# Mutating a minibinder against a 2'-5' RNA ligase

The target was the 2'-5' RNA ligase from Halolamina, or possibly one domain of it.

Target sequence: MNLRVPPAVERLADRLHPKLTPFEQVRGRHTLVVKRIEADTWQRGGGGVRERLRRILDGTKPFPVRIDGVDYFADPPDGRGPVVYLSVESEGIRQLHRRLCREFPVVDDLEGENYVPHVTLARGGSVADAERVAETAIDPVEWTAERALTWDREHREAVDRFRLRG

Starting binder sequence: MSEYLKKILSLGNSPKLSEKTRKLFRAAWNEAAEKEGLETIEGGALLYPALSQVQLEITDPEEKKAFWRLMVAVPAYRRKLRQ

Backbone model:
């Protein structure tokens, strides 16, 4: 389950794109993962998963989200490193993540205490290049998260849409 | 010292890490502290790349997992320094 990033974040990513050419994979579309819900959970739960998500999100007030820097991980557990990303600050996203972890299986190393909210820009290549990109100063982007969606990772498209109501 | 630095220090001295890794962590920590101070943007800019290099030296899966907990704490510390 993801948050859609506003156009200002996509424009920020576009401005950084010339610095990302050394990397093996550069994202053309950007998203902000709140919770991973694995395929077998969807298969076993079906509409029950969607109804649980709607219940949780109906009880979640819209919350502020801020992007204020570029960072990297040299050796992430979930794929080829380094990964370069936009840093996300939001108490609301962390609280929502914790609530979802009470309802759905926690993905080891990526979720719970290890959850780092972020917007991936690129991955693969040299750590030195990642460090250089991470030194880029950016103007912060802030918005209010009001909608969430489920994301088909295989086809890179939104499947379900939800509103944060509170 | 900030709560972020306290957490990083605790995780870097974890008994789940090898003595070699704990020594490398302390070297990175002390160098950043001595050269720039850890409560500065410049100190954070020294510490994080040094810790990333320590991470790359770890081969044992359980030690990698323990050190990853440290690495996920560092972004919040670095963001705080920018404010």
């Amino acid at each position: 389950m993801n948050l859609r990033v506003p156009p200002a974040v996509e424009r920020l990513a576009d401005r950084l794109h010339p610095k990302l050419t050394p990397f093996e994979q550069v994202r053309g579309r950007h998203t902000l993962v709140v919770k991973r819900i694995e395929a077998d959970t969807w298969q076993r739960g079906g509409g029950g998963v969607r109804e649980r998500l709607r219940r949780i999100l109906d009880g979640t007030k819209p919350f502020p989200v801020r992007i204020d820097g570029v960072d990297y991980f040299a050796d992430p557990p979930d794929g080829r490193g380094p990964v370069v990303y936009l840093s996300v600050e939001s108490e609301g996203i962390r609280q929502l993540h914790r609530r979802l972890c009470r309802e759905f299986p926690v993905v080891d190393d990526l979720e719970g205490e290890n959850y780092v909210p972020h917007v991936t820009l690129a991955r693969g290549g040299s750590v030195a290049d990642a460090e250089r990109v991470a030194e880029t100063a950016i103007d912060p982007v802030e918005w209010t998260a009001e909608r969430a969606l489920t994301w088909d990772r295989e086809h890179r498209e939104a499947v379900d849409r939800f509103r944060l109501r509170g | 010292m900030s709560e972020y630095l306290k957490k990083i220090l605790s995780l870097g001295n974890s008994p789940k890490l090898s003595e070699k890794t704990r020594k490398l962590f302390r070297a990175a920590w002390n160098e950043a502290a001595e050269k720039e101070g850890l409560e500065t943007i410049e100190g954070g800019a020294l510490l994080y790349p040094a810790l990333s290099q320590v991470q790359l030296e770890i081969t044992d899966p359980e030690e990698k997992k323990a050190f990853w907990r440290l690495m996920v704490a560092v972004p919040a510390y670095r963001r705080k320094l920018r404010q």

All structures and binding outcomes here were predicted by a computer model, not measured.

## L56K and K65L

In the starting binder, L56 on helix 3 rested against target A74, while K65 on helix 4 formed a salt bridge with target D108 and touched D109. Mutating both caused a large predicted loss, and the model could not place the binder reliably. Burying a charge beside alanine and removing one from an acidic loop could each have contributed.

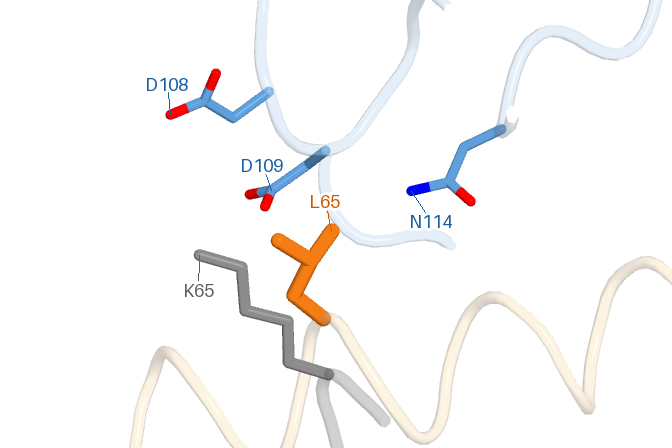
K65L near target D108 and D109, with the old side chain gray, the new one orange and target residues blue. Throughout, dashed lines are the polar contacts of just the one model drawn; the text follows the consensus of the predictions, so the two can differ.

## V72Y, R79Y and R82I

Binder V72 lay against target N114 and V116, R79 paired with target E89, and R82 grazed target D68. Predicted affinity was far lower after these mutations. No dependable complex emerged, perhaps because the face of helix 4 could not accommodate the added aromatic bulk.

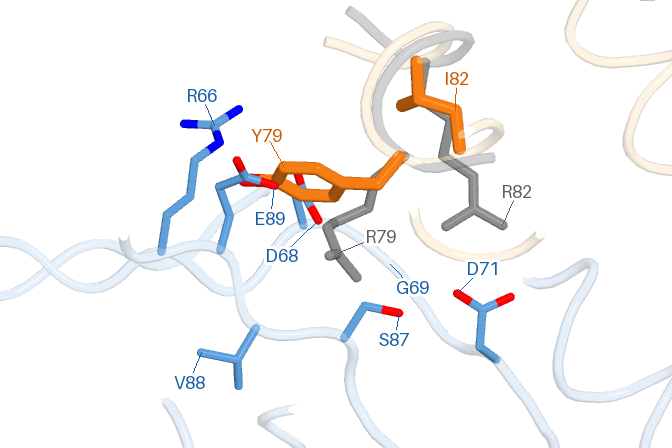
R79Y and R82I, overlaid on the earlier pose, near target D68, S87 and E89.

## R69V and R79N

Binder R69 only brushed target N114, while R79 bridged to target E89 close to the like-charged R94. The design was about as likely to bind as before, by the model, and was not kept. V69 remained peripheral, and N79 hydrogen-bonded to target S87 and E89. Neutral hydrogen bonds may have substituted for a salt bridge that came with some repulsion.

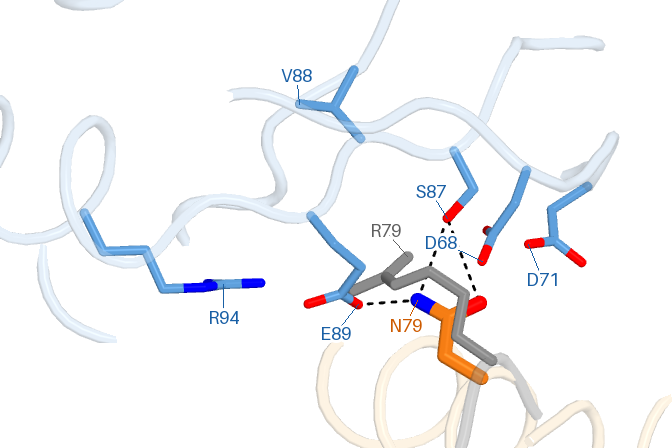
R79N beside target S87, E89 and R94.

## L56Y and R82L

Binder L56 had covered target A74, and R82 had just reached target D68. The predicted effect was strongly negative, leaving the binding geometry uncertain. Tyrosine may have been too bulky beside the alanine, although the loss of arginine near an aspartate could also have mattered.

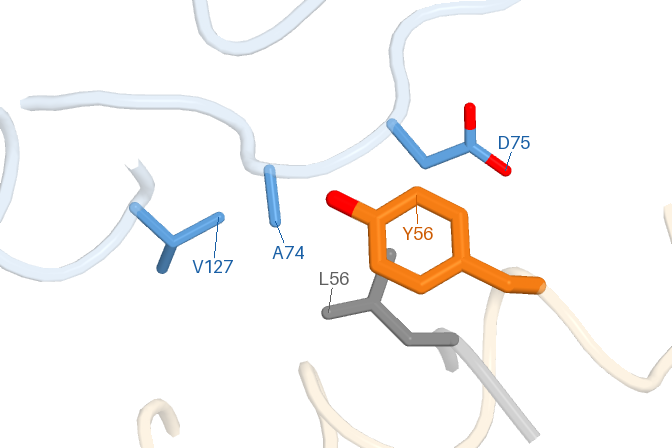
L56Y, overlaid on the earlier pose, near target A74 and D75.

## Y48V, V72N and R78F

Binder Y48 leaned on target Y72 and hydrogen-bonded to its backbone, V72 met target N114 and V116, and R78 paired with target D71. Replacing all three brought a large predicted loss. With no reliable arrangement to inspect, the cost could not be divided among the changes in packing, hydrogen bonding and charge.

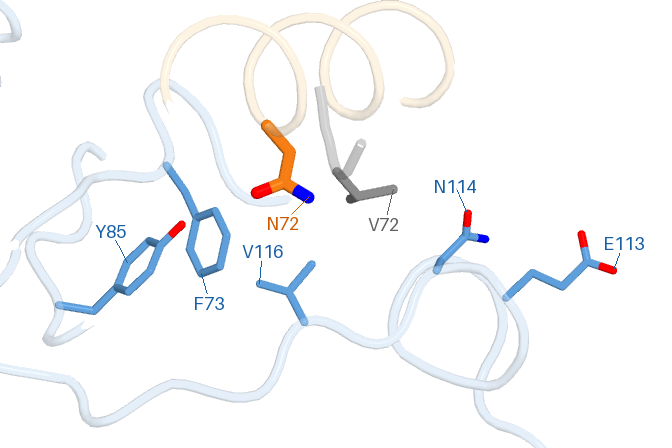
V72N near target F73, N114 and V116.

## S52N and Q53G

On helix 3, binder S52 hydrogen-bonded to target Y72, and Q53 skimmed target V127 and E131. By the model, the mutant was much less likely to bind. Yet N52 kept the hydrogen bond and added contact with target A74, while G53 gave up only marginal contacts. The interface did not explain the loss; glycine may have destabilized the helix.

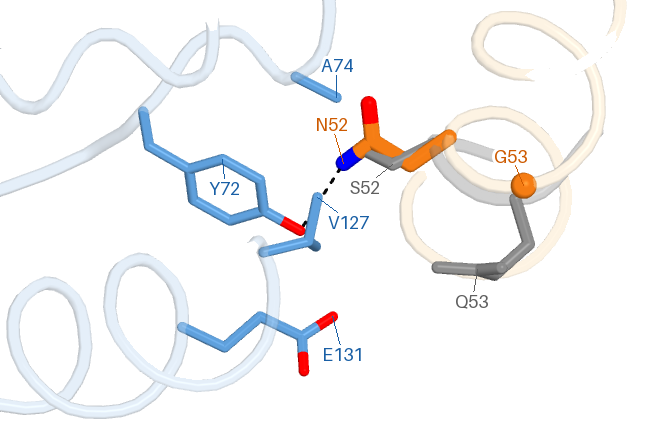
S52N and Q53G near target Y72, A74, V127 and E131.

## S52M and L56N

These mutations replaced the binder serine bonded to target Y72 and the leucine lying on target A74. Predicted affinity fell steeply, and the binder had no well-defined placement. Methionine lacks serine's hydroxyl and asparagine is a poor partner for a methyl group, so either change was a plausible cause.

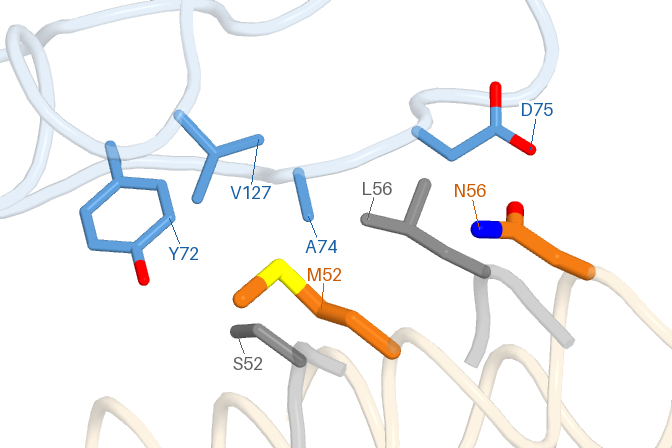
S52M and L56N beside target Y72 and A74.

## V72N and R78K

Binder V72 had sat against target N114 and V116, with R78 bridging to target D71. The result was a large predicted loss, without a trustworthy complex. Because lysine preserved the positive charge, suspicion fell mainly on V72N, which put a polar amide where a small hydrophobic group had fitted. It was not tested alone, however.

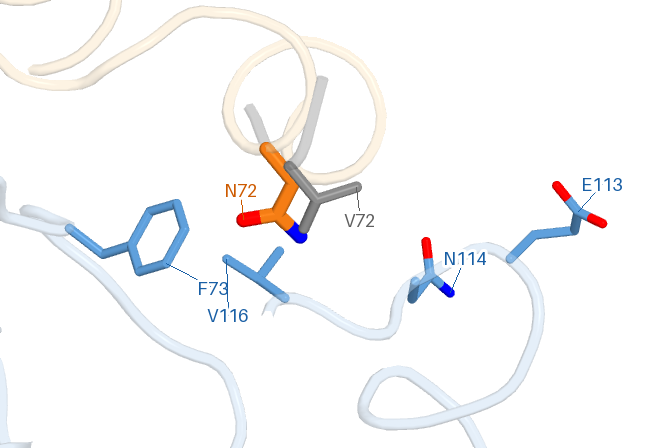
V72N, overlaid on the earlier pose, near target N114 and V116.

## Q55H, K64N and R69N

The binder held target D75 through a backbone hydrogen bond from Q55 and a salt bridge from K64, while R69 lightly touched target N114. The mutations left predicted affinity far lower and the docking unresolved. Changing both partners of target D75 at once probably loosened the hold on that loop.

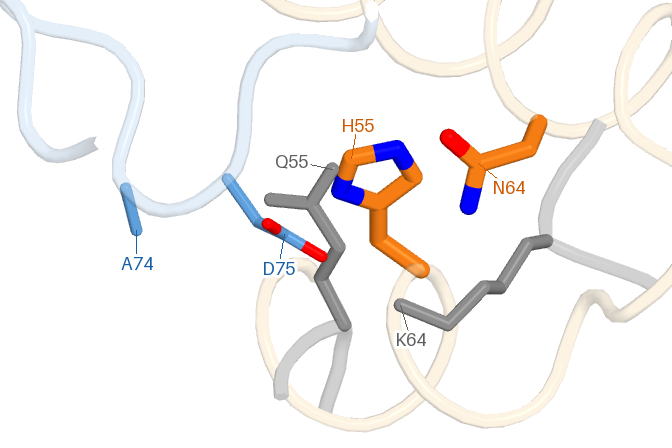
Q55H and K64N, overlaid on the earlier pose, near target A74 and D75.

## P49R and W68K

Binder P49 touched target E131. W68 nestled among target F73, P76, P77 and D109, and hydrogen-bonded to the D109 backbone. This design was far less likely to bind according to the model, which found no convincing fit. The likelier cause was W68K, since a thin, charged lysine cannot reproduce tryptophan's broad surface against prolines and an aromatic ring.

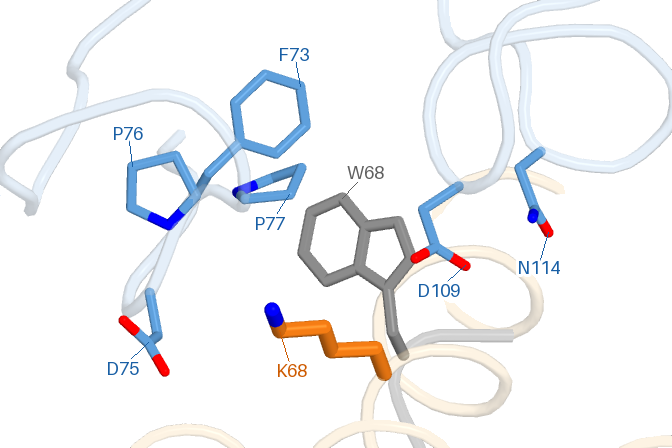
W68K among target F73, P76, P77 and D109.

## A45R and R78H

Binder A45 had no lasting contact with the target, whereas R78 formed a salt bridge with target D71. Together the mutations gave a predicted gain, and this replaced the starting sequence as the working design.

Neither new side chain engaged the target steadily. Binder R79 took over the bridge to target D71, and binder P75 lost its contact with target F73. These shifts did not clearly explain the gain, though R45 may have offered longer-range attraction to an acidic surface.

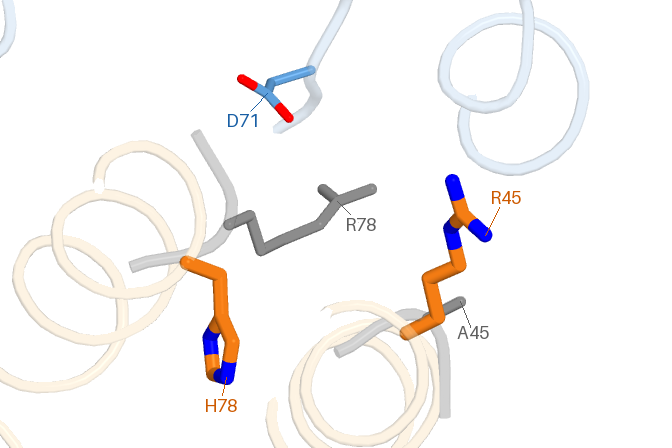
R78H and A45R, shown with target D71.

## Q55R and R79N

In the working design, Q55 lay against target D75 and bonded to its backbone, while R79 bridged target D71 and E89 and touched S87. A large predicted loss followed, with no credible bound structure. R79N had been tolerated earlier, which pointed to the loss of the glutamine's fit on the loop, although R79 had since acquired a larger role.

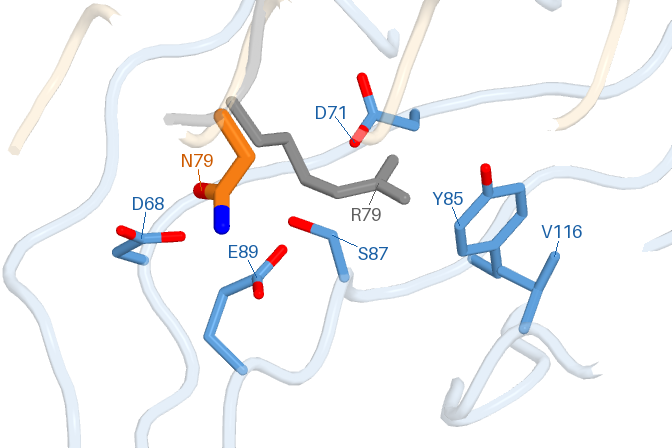
R79N, overlaid on the earlier pose, near target D71, S87 and E89.

## W68Y, V72Y and Q83H

Binder W68 occupied the site formed by target F73, P76, P77 and D109, and V72 adjoined target N114 and V116. The terminal Q83 scarcely reached target D68 and E89. The predicted effect was sharply negative, and the model settled on no clear complex. Tyrosine may have been an imperfect substitute for the indole at position 68, too large for position 72, or both.

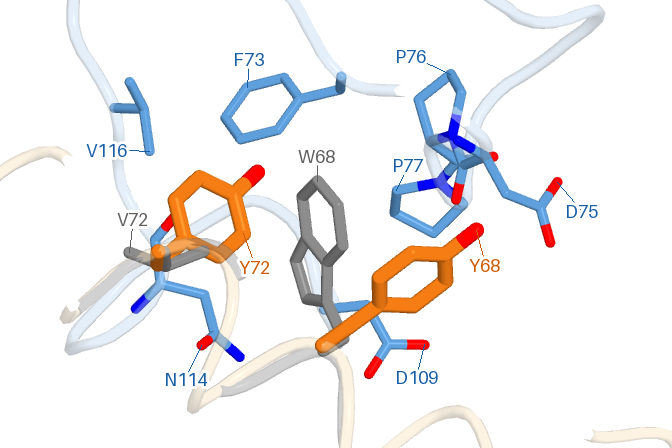
W68Y and V72Y, overlaid on the earlier pose, near target F73, P76, P77 and V116.

## Q55R and W68R

Binder Q55 and W68 had each combined close packing with a hydrogen bond to the target backbone, at D75 and D109 respectively. With arginine at both positions, predicted affinity was much lower and the binder's placement was doubtful. Positive charge apparently could not replace shape and hydrogen-bond geometry, even beside acidic residues.

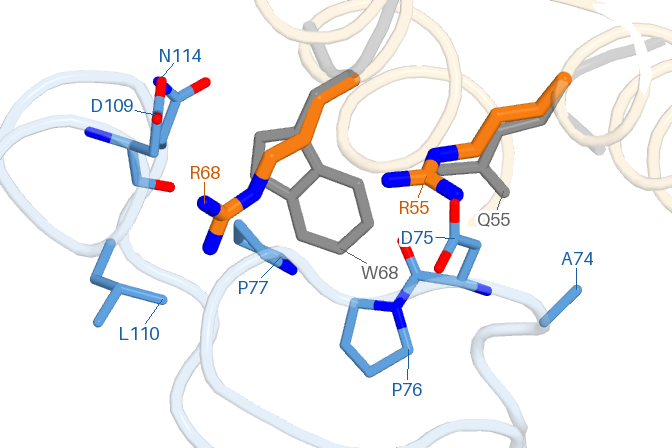
W68R and Q55R near target D75, P76, P77 and D109.

## P75N and R79Q

Binder P75 no longer made steady contact, while R79 paired with target D71 and E89 and rested on S87. Predicted affinity was higher, and both mutations entered the working design.

N75 lay against target F73 and hydrogen-bonded to Y85. Q79 bonded to target D68, S87 and the V88 backbone, and binder R82 gained a bond to target S87. Amides can both donate and accept hydrogen bonds, which probably suited these strands. Removing proline may also have steadied helix 4, but the two contributions were not separated.

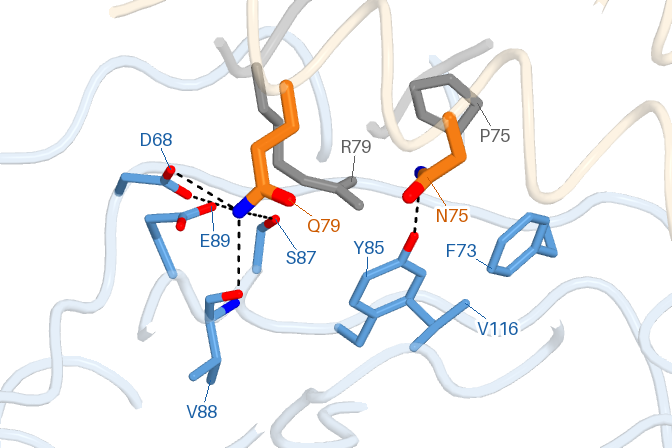
R79Q and P75N near target D68, F73, Y85, S87 and V88.

## S52G and Q53A

Binder S52 now only grazed target Y72 and A74, as Q53 did target V127. The mutations produced a predicted loss. G52 stayed faintly in touch with target A74, A53 had no steady partner, and binder L56 gained contact with target D75. Such small changes explained little, so glycine's tendency to weaken a helix was again a possible cause.

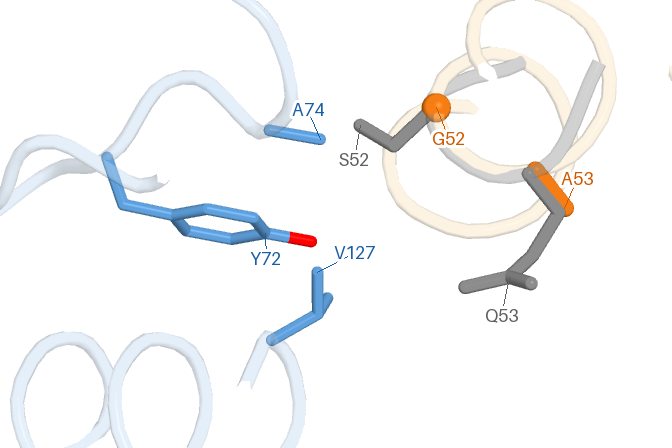
S52G and Q53A near target Y72, A74 and V127.

## Y48A, P49K and H78R

Binder Y48 lay across target Y72 and F73 and bonded to the Y72 backbone. P49 made glancing contact with target Y72 and E131, and H78 with target D71. The triple mutant was more likely to bind, by the model, and became the working design.

A48 lost the tyrosine's contacts, but K49 formed a salt bridge with target E131 and R78 regained its bridge to target D71. Binder R45 now paired with target E135, while binder M71 and Q79 settled against target F73 and E89, respectively. Better charge matching, perhaps helped by removing a helical proline, appeared to outweigh the lost ring.

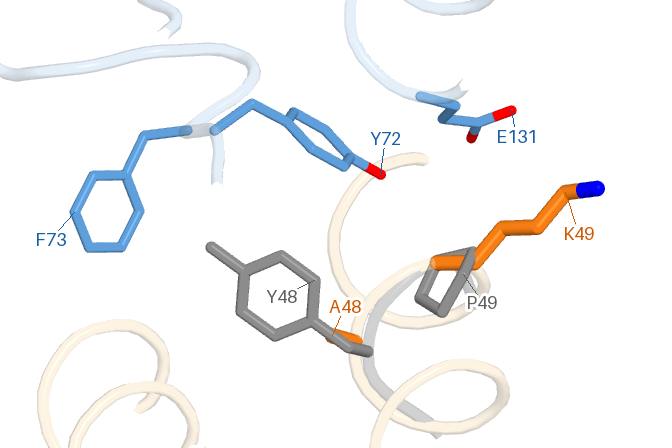
P49K and Y48A near target Y72, F73 and E131.

## R78H and Q79S

Binder R78 bridged to target D71, while Q79 bonded to target S87 and the V88 backbone and touched E89. Predicted affinity was essentially unchanged, so the working design stood. H78 hydrogen-bonded to target D71, and S79 to target S87 and E89. Binder S52 and R82 gained contacts with target Y72 and G69, respectively, as R45 lost its bridge to target E135. These exchanges seemed to balance.

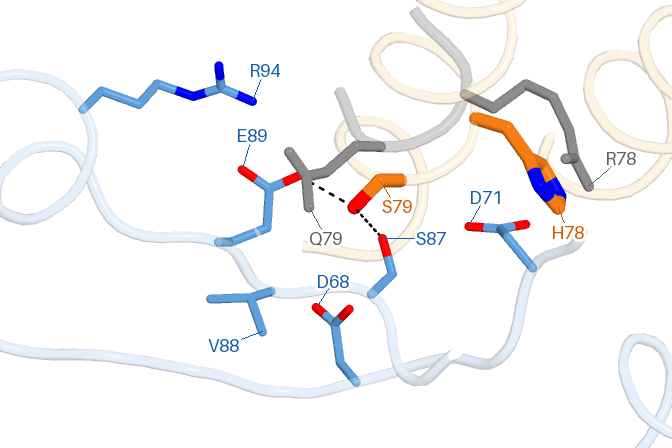
Q79S and R78H near target D71, S87, V88 and E89.

## What the target wanted from a binder

The best design carried A45R, Y48A, P49K, P75N and R79Q, with position 78 restored to arginine. Its interface was confidently modelled, and its predicted affinity was far higher than at the start.

Final binder sequence: MSEYLKKILSLGNSPKLSEKTRKLFRAAWNEAAEKEGLETIEGGRLLAKALSQVQLEITDPEEKKAFWRLMVAVNAYRQKLRQ

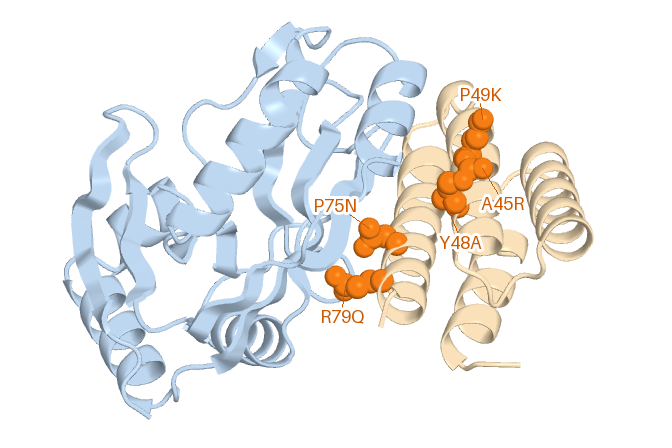
The final complex, with the target pale blue, the binder pale orange and side chains that differ from the start as orange spheres.

The predictions favored keeping a closely fitted center: binder W68 against target F73, P76 and P77, a compact V72 against target N114 and V116, and L56 on target A74. Beside it, binder Q55 and K64 held target D75, and K65 paired with target D108. Every design that altered one of these positions suffered a large predicted loss, although none altered one in isolation.

Around that center, the predictions favored positive side chains facing acidic ones, with binder R45, K49, R69, R78 and R82 opposite target E135, E131, E113, D71 and D68, respectively. Against target Y85, S87 and V88, they favored neutral hydrogen-bonding groups at binder positions 75 and 79. Positions 78 and 79 accepted several polar residues, and the ring at position 48 was dispensable in the final combination.

The changes to avoid, by the model, were glycine at binder positions 52 or 53, polar or bulky replacements at 56 and 72, and any of the tested substitutes for Q55 or W68, even those whose charge complemented the target.